# Side-chain swaps in a minibinder against cytochrome b-c1 complex subunit 7

The binder covers a largely hydrophobic, aromatic-rich helical face of cytochrome b-c1 complex subunit 7 from Coccoidea, and reaches onto polar and charged residues nearby. It has 70 residues and meets this surface with two helices and the loop between them.

Target sequence: MKAVGFYYFKPNPVAKPLPPDTTLFGYFRQTMFKWAGYNKYGLYHDDILYWYPDVAEAVRRLPTELHDQRTFRLVRAIQLDLMRSELPREQWVTFEEDITVGRYLTPYLEEVRKEVKEKDQWIAEH

Starting binder: SEKERLRERLKRKLVRMFFGIDEGKYNVGEDEEEGEEEEEEVVEALVERYERPLEPFAEFLANYILAQNQ

The predicted pose of the binder on its target:
């Protein structure tokens, strides 16, 4: 199963931030969401991240409620995949839901990544 | 060409951004060299798989970046 790591979208600006650039990245995310197709299995973006150590640590830090909800979504998706089926279309995760609720892991991943960066800076200094 | 190299680099960055794949700076106690090779294989596979939706965004960004350097 392919997986992905930590997600933070900040365009590294070669140029000043402009409304078209913000709109372009919005269209990019929506286009990729449509092509990726995980929403048809009831999955969020943060459910499909690759199991790198920072993602694993972020998941470990989740409150029990969010962790249980994540487990439910993953088990359901596995069952659907085994049956070669999708959720009914009215139950598909929407893009709006994916960029809000679907980013439930992002705050924890930000914190983990910040801690790793601070550790690396300490090591480089000493 | 310069634009072609930039466009290909941008496709990899776009994939990394969408799928949350950091540029290999975070490895905890594992062989970093081996982890970097596996990560690059994942990124290349994703670029290949999603090349069609990636192409217009990479092209636009490449043109935008090159225009800003005038």
């Amino acid at each position: 199963m392919k997986a992905v790591g930590f997600y933070y979208f900040k365009p590294n600006p070669v140029a000043k931030p402009l409304p078209p650039d913000t709109t372009l990245f919005g269209y990019f995310r929506q286009t990729m969401f449509k092509w990726a197709g995980y929403n048809k299995y009831g999955l969020y973006h943060d459910d499909i991240l690759y199991w790198y150590p920072d993602v694993a640590e972020a998941v470990r830090r989740l409150p029990t409620e969010l962790h249980d909800q994540r487990t439910f979504r993953l088990v359901r998706a596995i069952q659907l995949d085994l049956m070669r089926s999708e959720l009914p279309r009215e139950q598909w995760v929407t893009f709006e839901e994916d960029i809000t609720v679907g980013r439930y892991l992002t705050p924890y991943l930000e914190e983990v990544r910040k801690e790793v960066k601070e550790k690396d800076q300490w090591i480089a200094e000493h | 060409s310069e634009k072609e190299r930039l466009r290909e680099r941008l496709k990899r960055k776009l994939v990394r951004m969408f799928f949350g794949i950091d540029e290999g700076k975070y490895n905890v106690g594992e062989d970093e060299e081996e982890g970097e090779e596996e990560e690059e294989e994942v990124v290349e596979a994703l670029v290949e798989r999603y090349e069609r939706p990636l192409e217009p965004f990479a092209e636009f960004l490449a043109n935008y970046i090159l225009a800003q350097n005038q």

All structures here are computed, and every statement about binding rests on a prediction of interface quality, not on measurement.

At the start, the binder's first helix sets L14, M17, F18 and F19 against target F25, F28, R29, M32 and H45. Its second helix covers target L24, Y27, F28, T31, M32, W35 and A36. Each mutant makes one swap in the running best, initially this starting design.

## Y64→I

Binder Y64, in the second helix, only grazes target L18. With isoleucine in its place, predicted affinity decreases sharply. The model cannot place the mutant reliably, and so faint an original contact does not explain the loss.

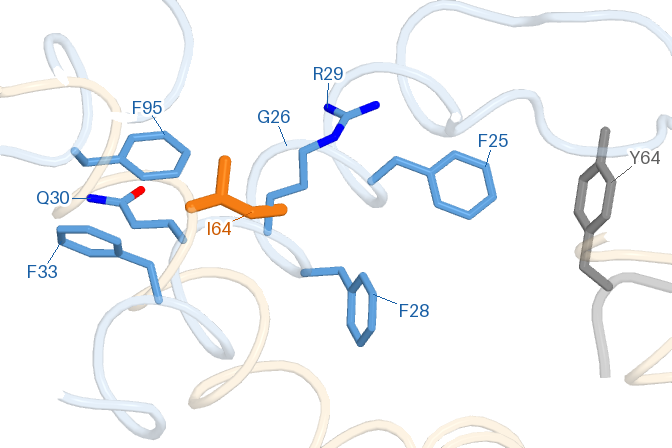
Y64→I overlaid on the earlier pose near target F25, F28 and R29, with the old side chain gray, the new one orange and target residues blue. Here and below, any dashes link polar atoms that lie close in one sampled model; the discussion ignores those that don't recur across predictions.

## F57→Y

Binder F57, also in the second helix, lies against target L24, Y27, F28 and T31. Adding a hydroxyl to its ring brings a large increase in predicted affinity, and this mutant becomes the running best.

Y57 keeps all four contacts and forms hydrogen bonds to T31 and the backbone of Y27. Tyrosine probably suits the site because its ring covers the hydrophobic surface while its hydroxyl finds polar partners. The pose also shifts, bringing binder F19 against target I48 and binder I21 against target Y52, which may contribute.

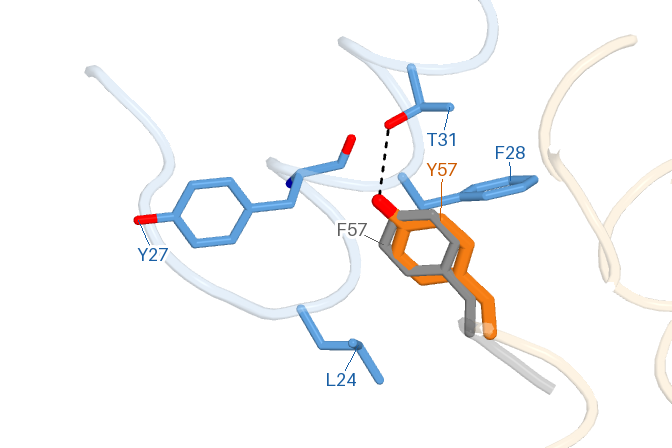
F57→Y with target L24, Y27, F28 and T31.

## D22→E

In the binder's loop, D22 rests against target R113 and forms a salt bridge with it. Glutamate keeps the charge and adds a methylene, and predicted affinity decreases steeply. No dependable pose emerges. Charge alone is evidently insufficient, perhaps because the loop needs aspartate's shorter reach.

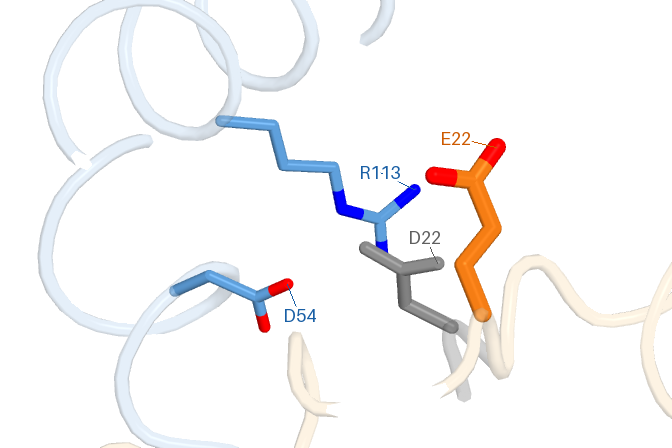
D22→E overlaid on the earlier pose, with target D54 and R113.

## V42→I

Binder V42, in the second helix, touches target Y50. The swap to isoleucine causes a large decrease in predicted affinity. The mutant's placement is uncertain, and the contacts do not show why one extra carbon costs so much.

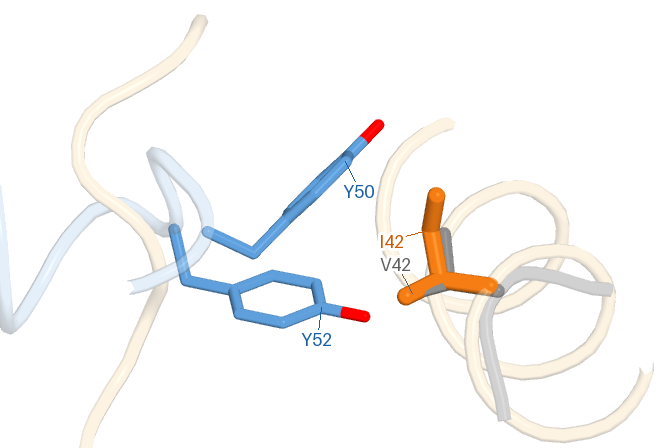
V42→I overlaid on the earlier pose, with target Y50 and Y52.

## E39→R

From the same helix, binder E39 leans against target Y52. When arginine replaces it, predicted affinity decreases greatly, and the complex has no trustworthy arrangement. Arginine can pair well with aromatic rings, but here its greater length or reversed charge may be disruptive.

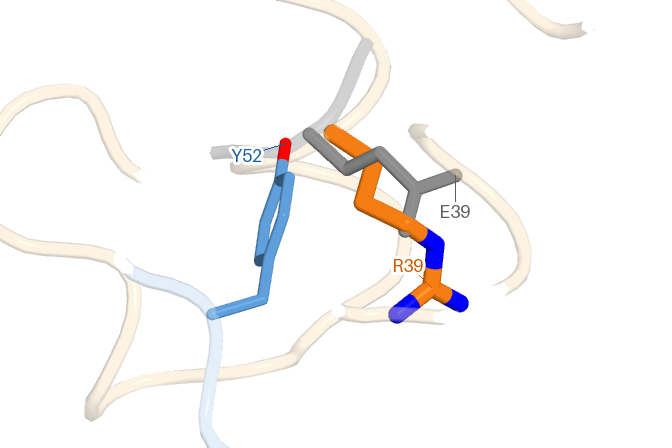
E39→R overlaid on the earlier pose, with target Y52.

## E30→M

Binder E30 sits in the loop without a lasting target contact. Predicted affinity decreases with methionine here, so the running best still carries only F57→Y.

M30 reaches target P53, and in a shifted pose binder E38 hydrogen-bonds to target Y50. However, binder I21 leaves target Y52, and binder D22 no longer rests against target R113. The new contacts seem not to repay those lost.

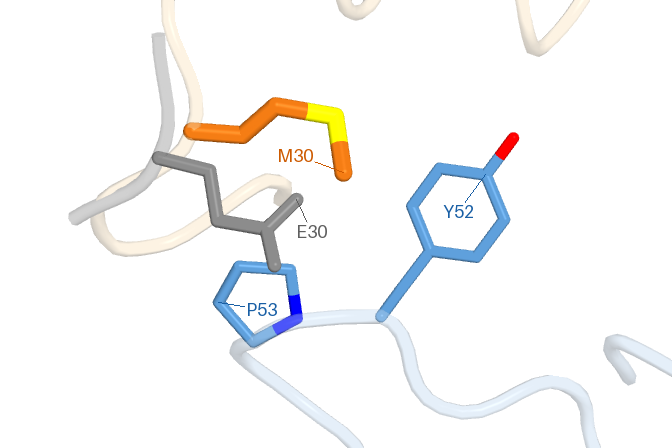
E30→M with target Y52 and P53.

## P53→Q

The binder's own P53, in the second helix, nestles against target M32 and W35. Glutamine there produces a steep decrease in predicted affinity and leaves the binding mode unresolved. Proline offers a compact nonpolar ring and restrains the backbone, and a flexible polar side chain plausibly sacrifices both benefits.

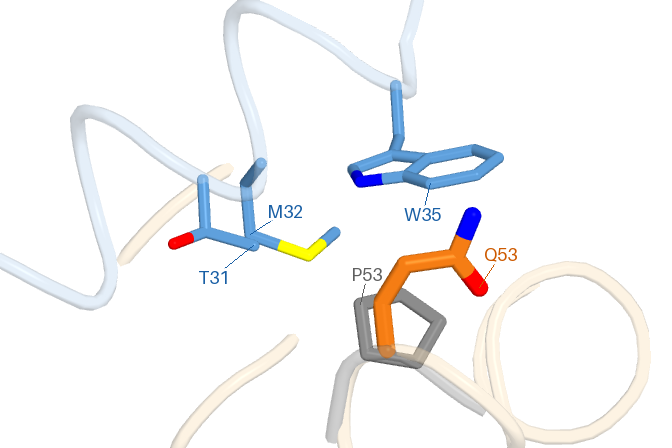
P53→Q with target T31, M32 and W35.

## G20→A

Binder G20, at the beginning of the loop, makes a backbone hydrogen bond to target R113 in the running best. With alanine, predicted affinity increases, and G20→A joins F57→Y in the running best.

A20 preserves the hydrogen bond and adds a contact with target L49. Its methyl group probably supplies hydrophobic packing without displacing the backbone, and may also make the loop less flexible.

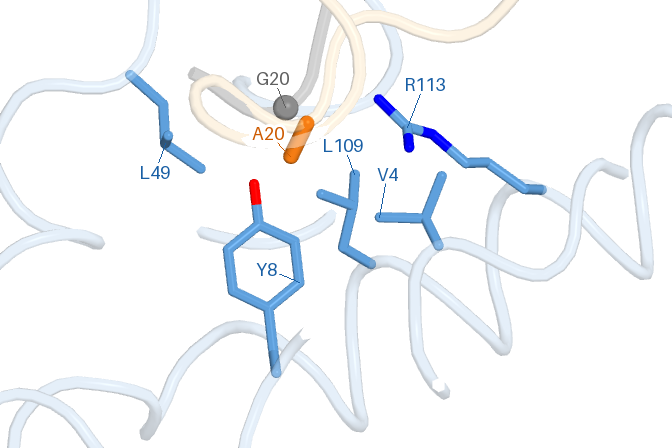
G20→A with target V4, Y8, L49, L109 and R113.

## D22→E

Binder D22 now touches target R113 without the earlier salt bridge and lies near the like charge of target D54. Glutamate, tried in this setting, again decreases predicted affinity severely. The model finds no reliable pose, which strengthens the inference that side-chain length matters here.

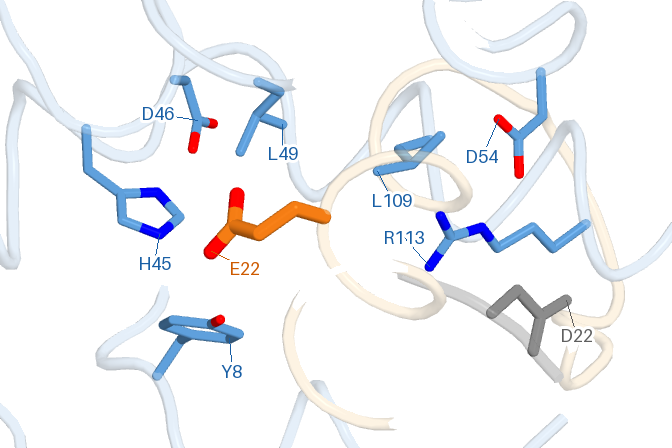
D22→E overlaid on the earlier pose, with target residues including L49, D54 and R113.

## V42→I

Binder V42 still touches target Y50 when the swap to isoleucine is repeated. This time predicted affinity is essentially unchanged, and the running best keeps valine.

I42 contacts both Y50 and Y52 of the target, to no evident benefit. The two V42→I mutants differ only at position 20, so tolerance of this swap may depend on the loop, or the earlier loss may reflect an unstable prediction.

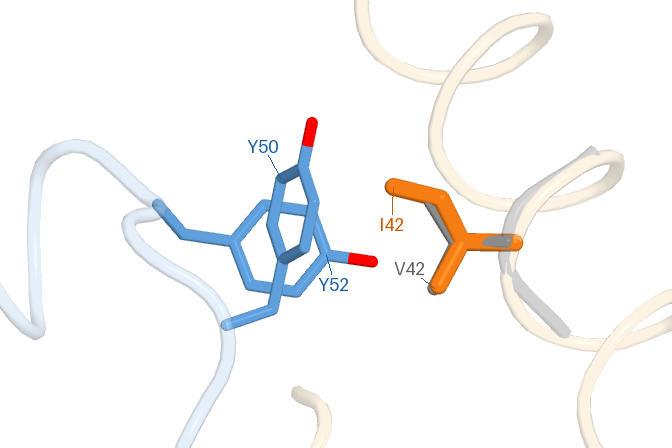
V42→I with target Y50 and Y52.

## M17→V

Binder M17, in the first helix, lies across target F25 and F28. A large decrease in predicted affinity follows the swap to valine, and the binder cannot be positioned with confidence. Valine is shorter, branched and less favorable in helices, so it may fail to fit the rings as methionine's flexible chain does.

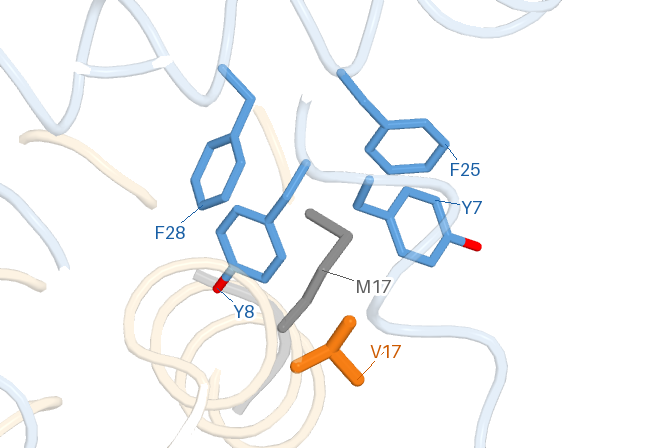
M17→V overlaid on the earlier pose, with target Y7, Y8, F25 and F28.

## N27→Q

Binder N27, in the loop, hydrogen-bonds to target D120. Lengthening it to glutamine decreases predicted affinity substantially. The resulting pose is too uncertain to interpret, but the extra methylene could put the amide out of register with D120.

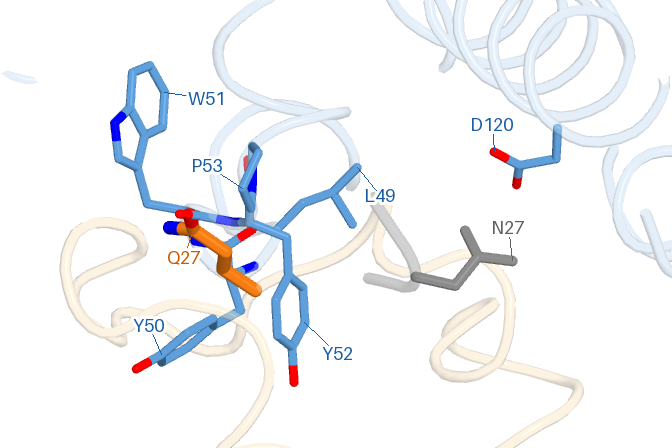
N27→Q overlaid on the earlier pose, with target residues including Y50, Y52 and D120.

## M17→F

This mutant gives an aromatic ring to binder M17, the neighbor of target F25 and F28. Predicted affinity decreases sharply, with no settled placement on the target. Since both smaller valine and bulkier phenylalanine fare badly, the site probably selects for methionine's slender, adaptable shape beyond hydrophobicity alone.

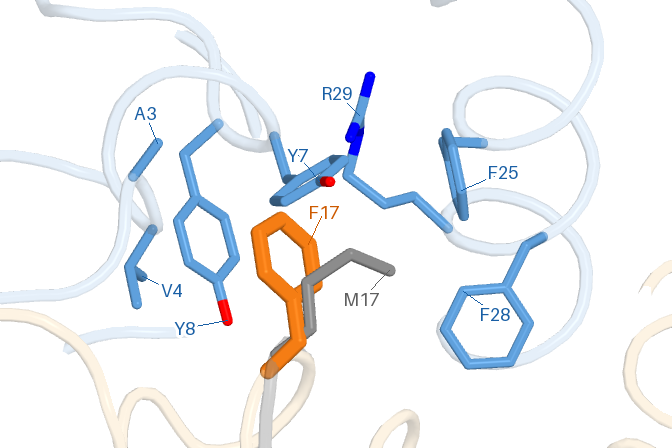
M17→F overlaid on the earlier pose, with target residues including F25, F28 and R29.

## Y57→N

Binder Y57 contacts target L24, Y27, F28 and T31, hydrogen-bonding to T31 and the Y27 backbone. Under the swap to asparagine, predicted affinity decreases drastically, and no credible pose remains. Asparagine can form hydrogen bonds but lacks the ring's surface and reach. The three residues seen here suggest that the ring provides the foundation and the hydroxyl improves on it.

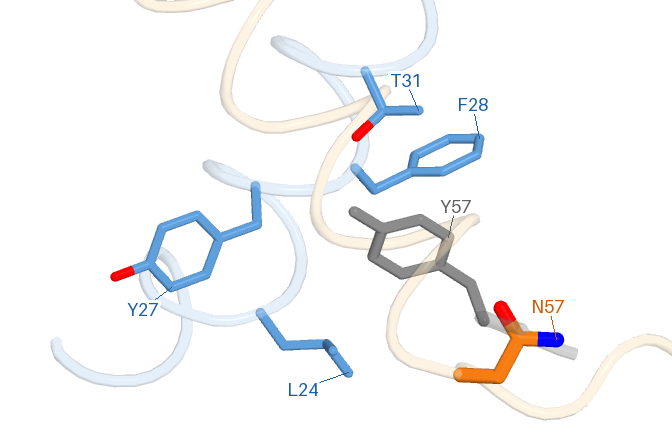
Y57→N overlaid on the earlier pose, with target L24, Y27, F28 and T31.

## L54→V

Binder L54, in the second helix, presses against target F28. Shortening it to valine leads to a major decrease in predicted affinity. The model leaves the docking in doubt; valine may fall short of the ring or distort the local helix.

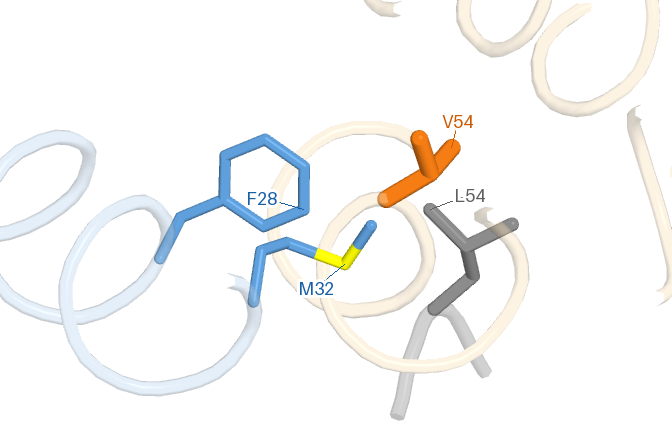
L54→V overlaid on the earlier pose, with target F28 and M32.

## D22→F

Here phenylalanine replaces binder D22, which touches target R113 and sits near target D54. Predicted affinity decreases heavily, without a dependable pose. Removing the like charge is therefore not enough. As with glutamate, the larger side chain may not fit the loop's position on the target.

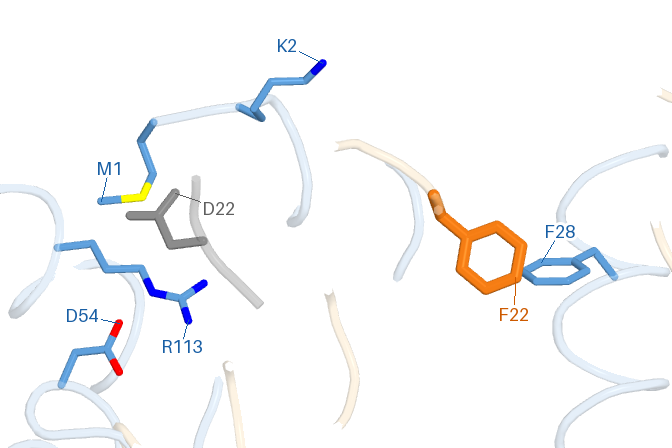
D22→F overlaid on the earlier pose, with target residues including F28, D54 and R113.

## K25→R

In the loop, binder K25 lies along target Y52 and D54. Arginine preserves the positive charge, and the result is a large decrease in predicted affinity. The pose shifts, and R25 holds no persistent target contact. Its broad guanidinium group may not fit where lysine's narrower tip does.

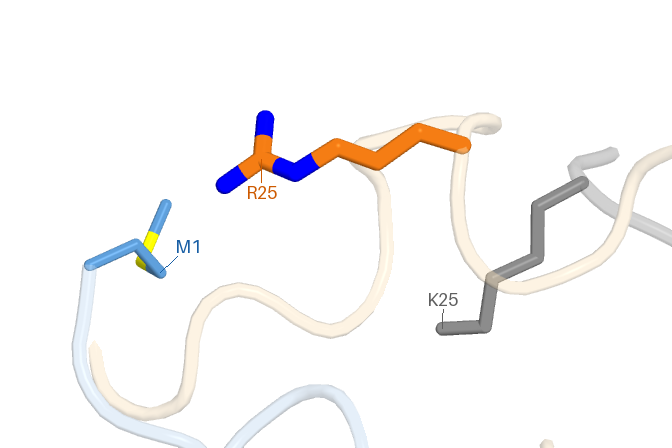
K25→R with target M1, the old binder overlaid on the new pose.

## K13→M

Binder K13, in the first helix, has no consistent contact with the target. Exchanging it for methionine decreases predicted affinity greatly. The mutant has no well-defined pose, and the contacts offer no explanation.

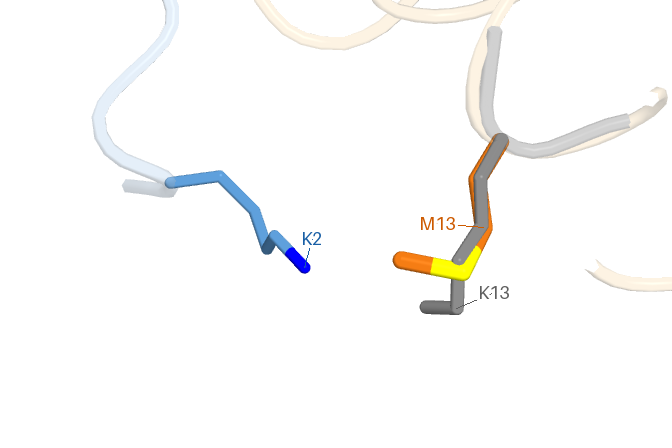
K13→M overlaid on the earlier pose, with target K2.

## The resulting design

The overall best design carries F57→Y and G20→A. Its predicted affinity is far above that of the start, and its interface is modelled with confidence.

Final binder: SEKERLRERLKRKLVRMFFAIDEGKYNVGEDEEEGEEEEEEVVEALVERYERPLEPYAEFLANYILAQNQ

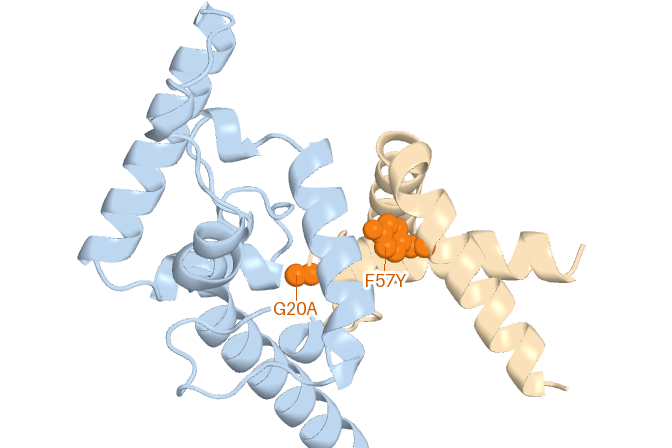
The whole final complex, with the target pale blue, the binder pale orange and the side chains that differ from the start as orange spheres.

## What this target wants from a binder

The predictions favor closely fitted hydrophobic side chains along the target's helical face. Binder position 57 does best with tyrosine, which combines ring packing with hydrogen bonds to target T31 and the Y27 backbone. Flexible M17 suits target F25 and F28, L54 suits F28, and compact P53 suits M32 and W35. Binder L14, F18, F19, Y50, R52, F60 and L61 also carry this face, although no swap tests them.

In the binder's loop, the predictions favor alanine at position 20, beside target L49, with its backbone bond to R113 intact. They also favor keeping short D22 by target R113, K25 by Y52 and D54, and N27 by D120. On the second helix, E39 is preferred to arginine beside target Y52, while isoleucine offers no gain over V42.

The swaps to avoid, by these predictions, are those that enlarge the loop's polar contact residues, even with charge preserved, shorten or reshape the hydrophobic anchors, or trade a contact-free charged residue for methionine. Binder Y64 is also better kept than changed to isoleucine, despite its faint contact.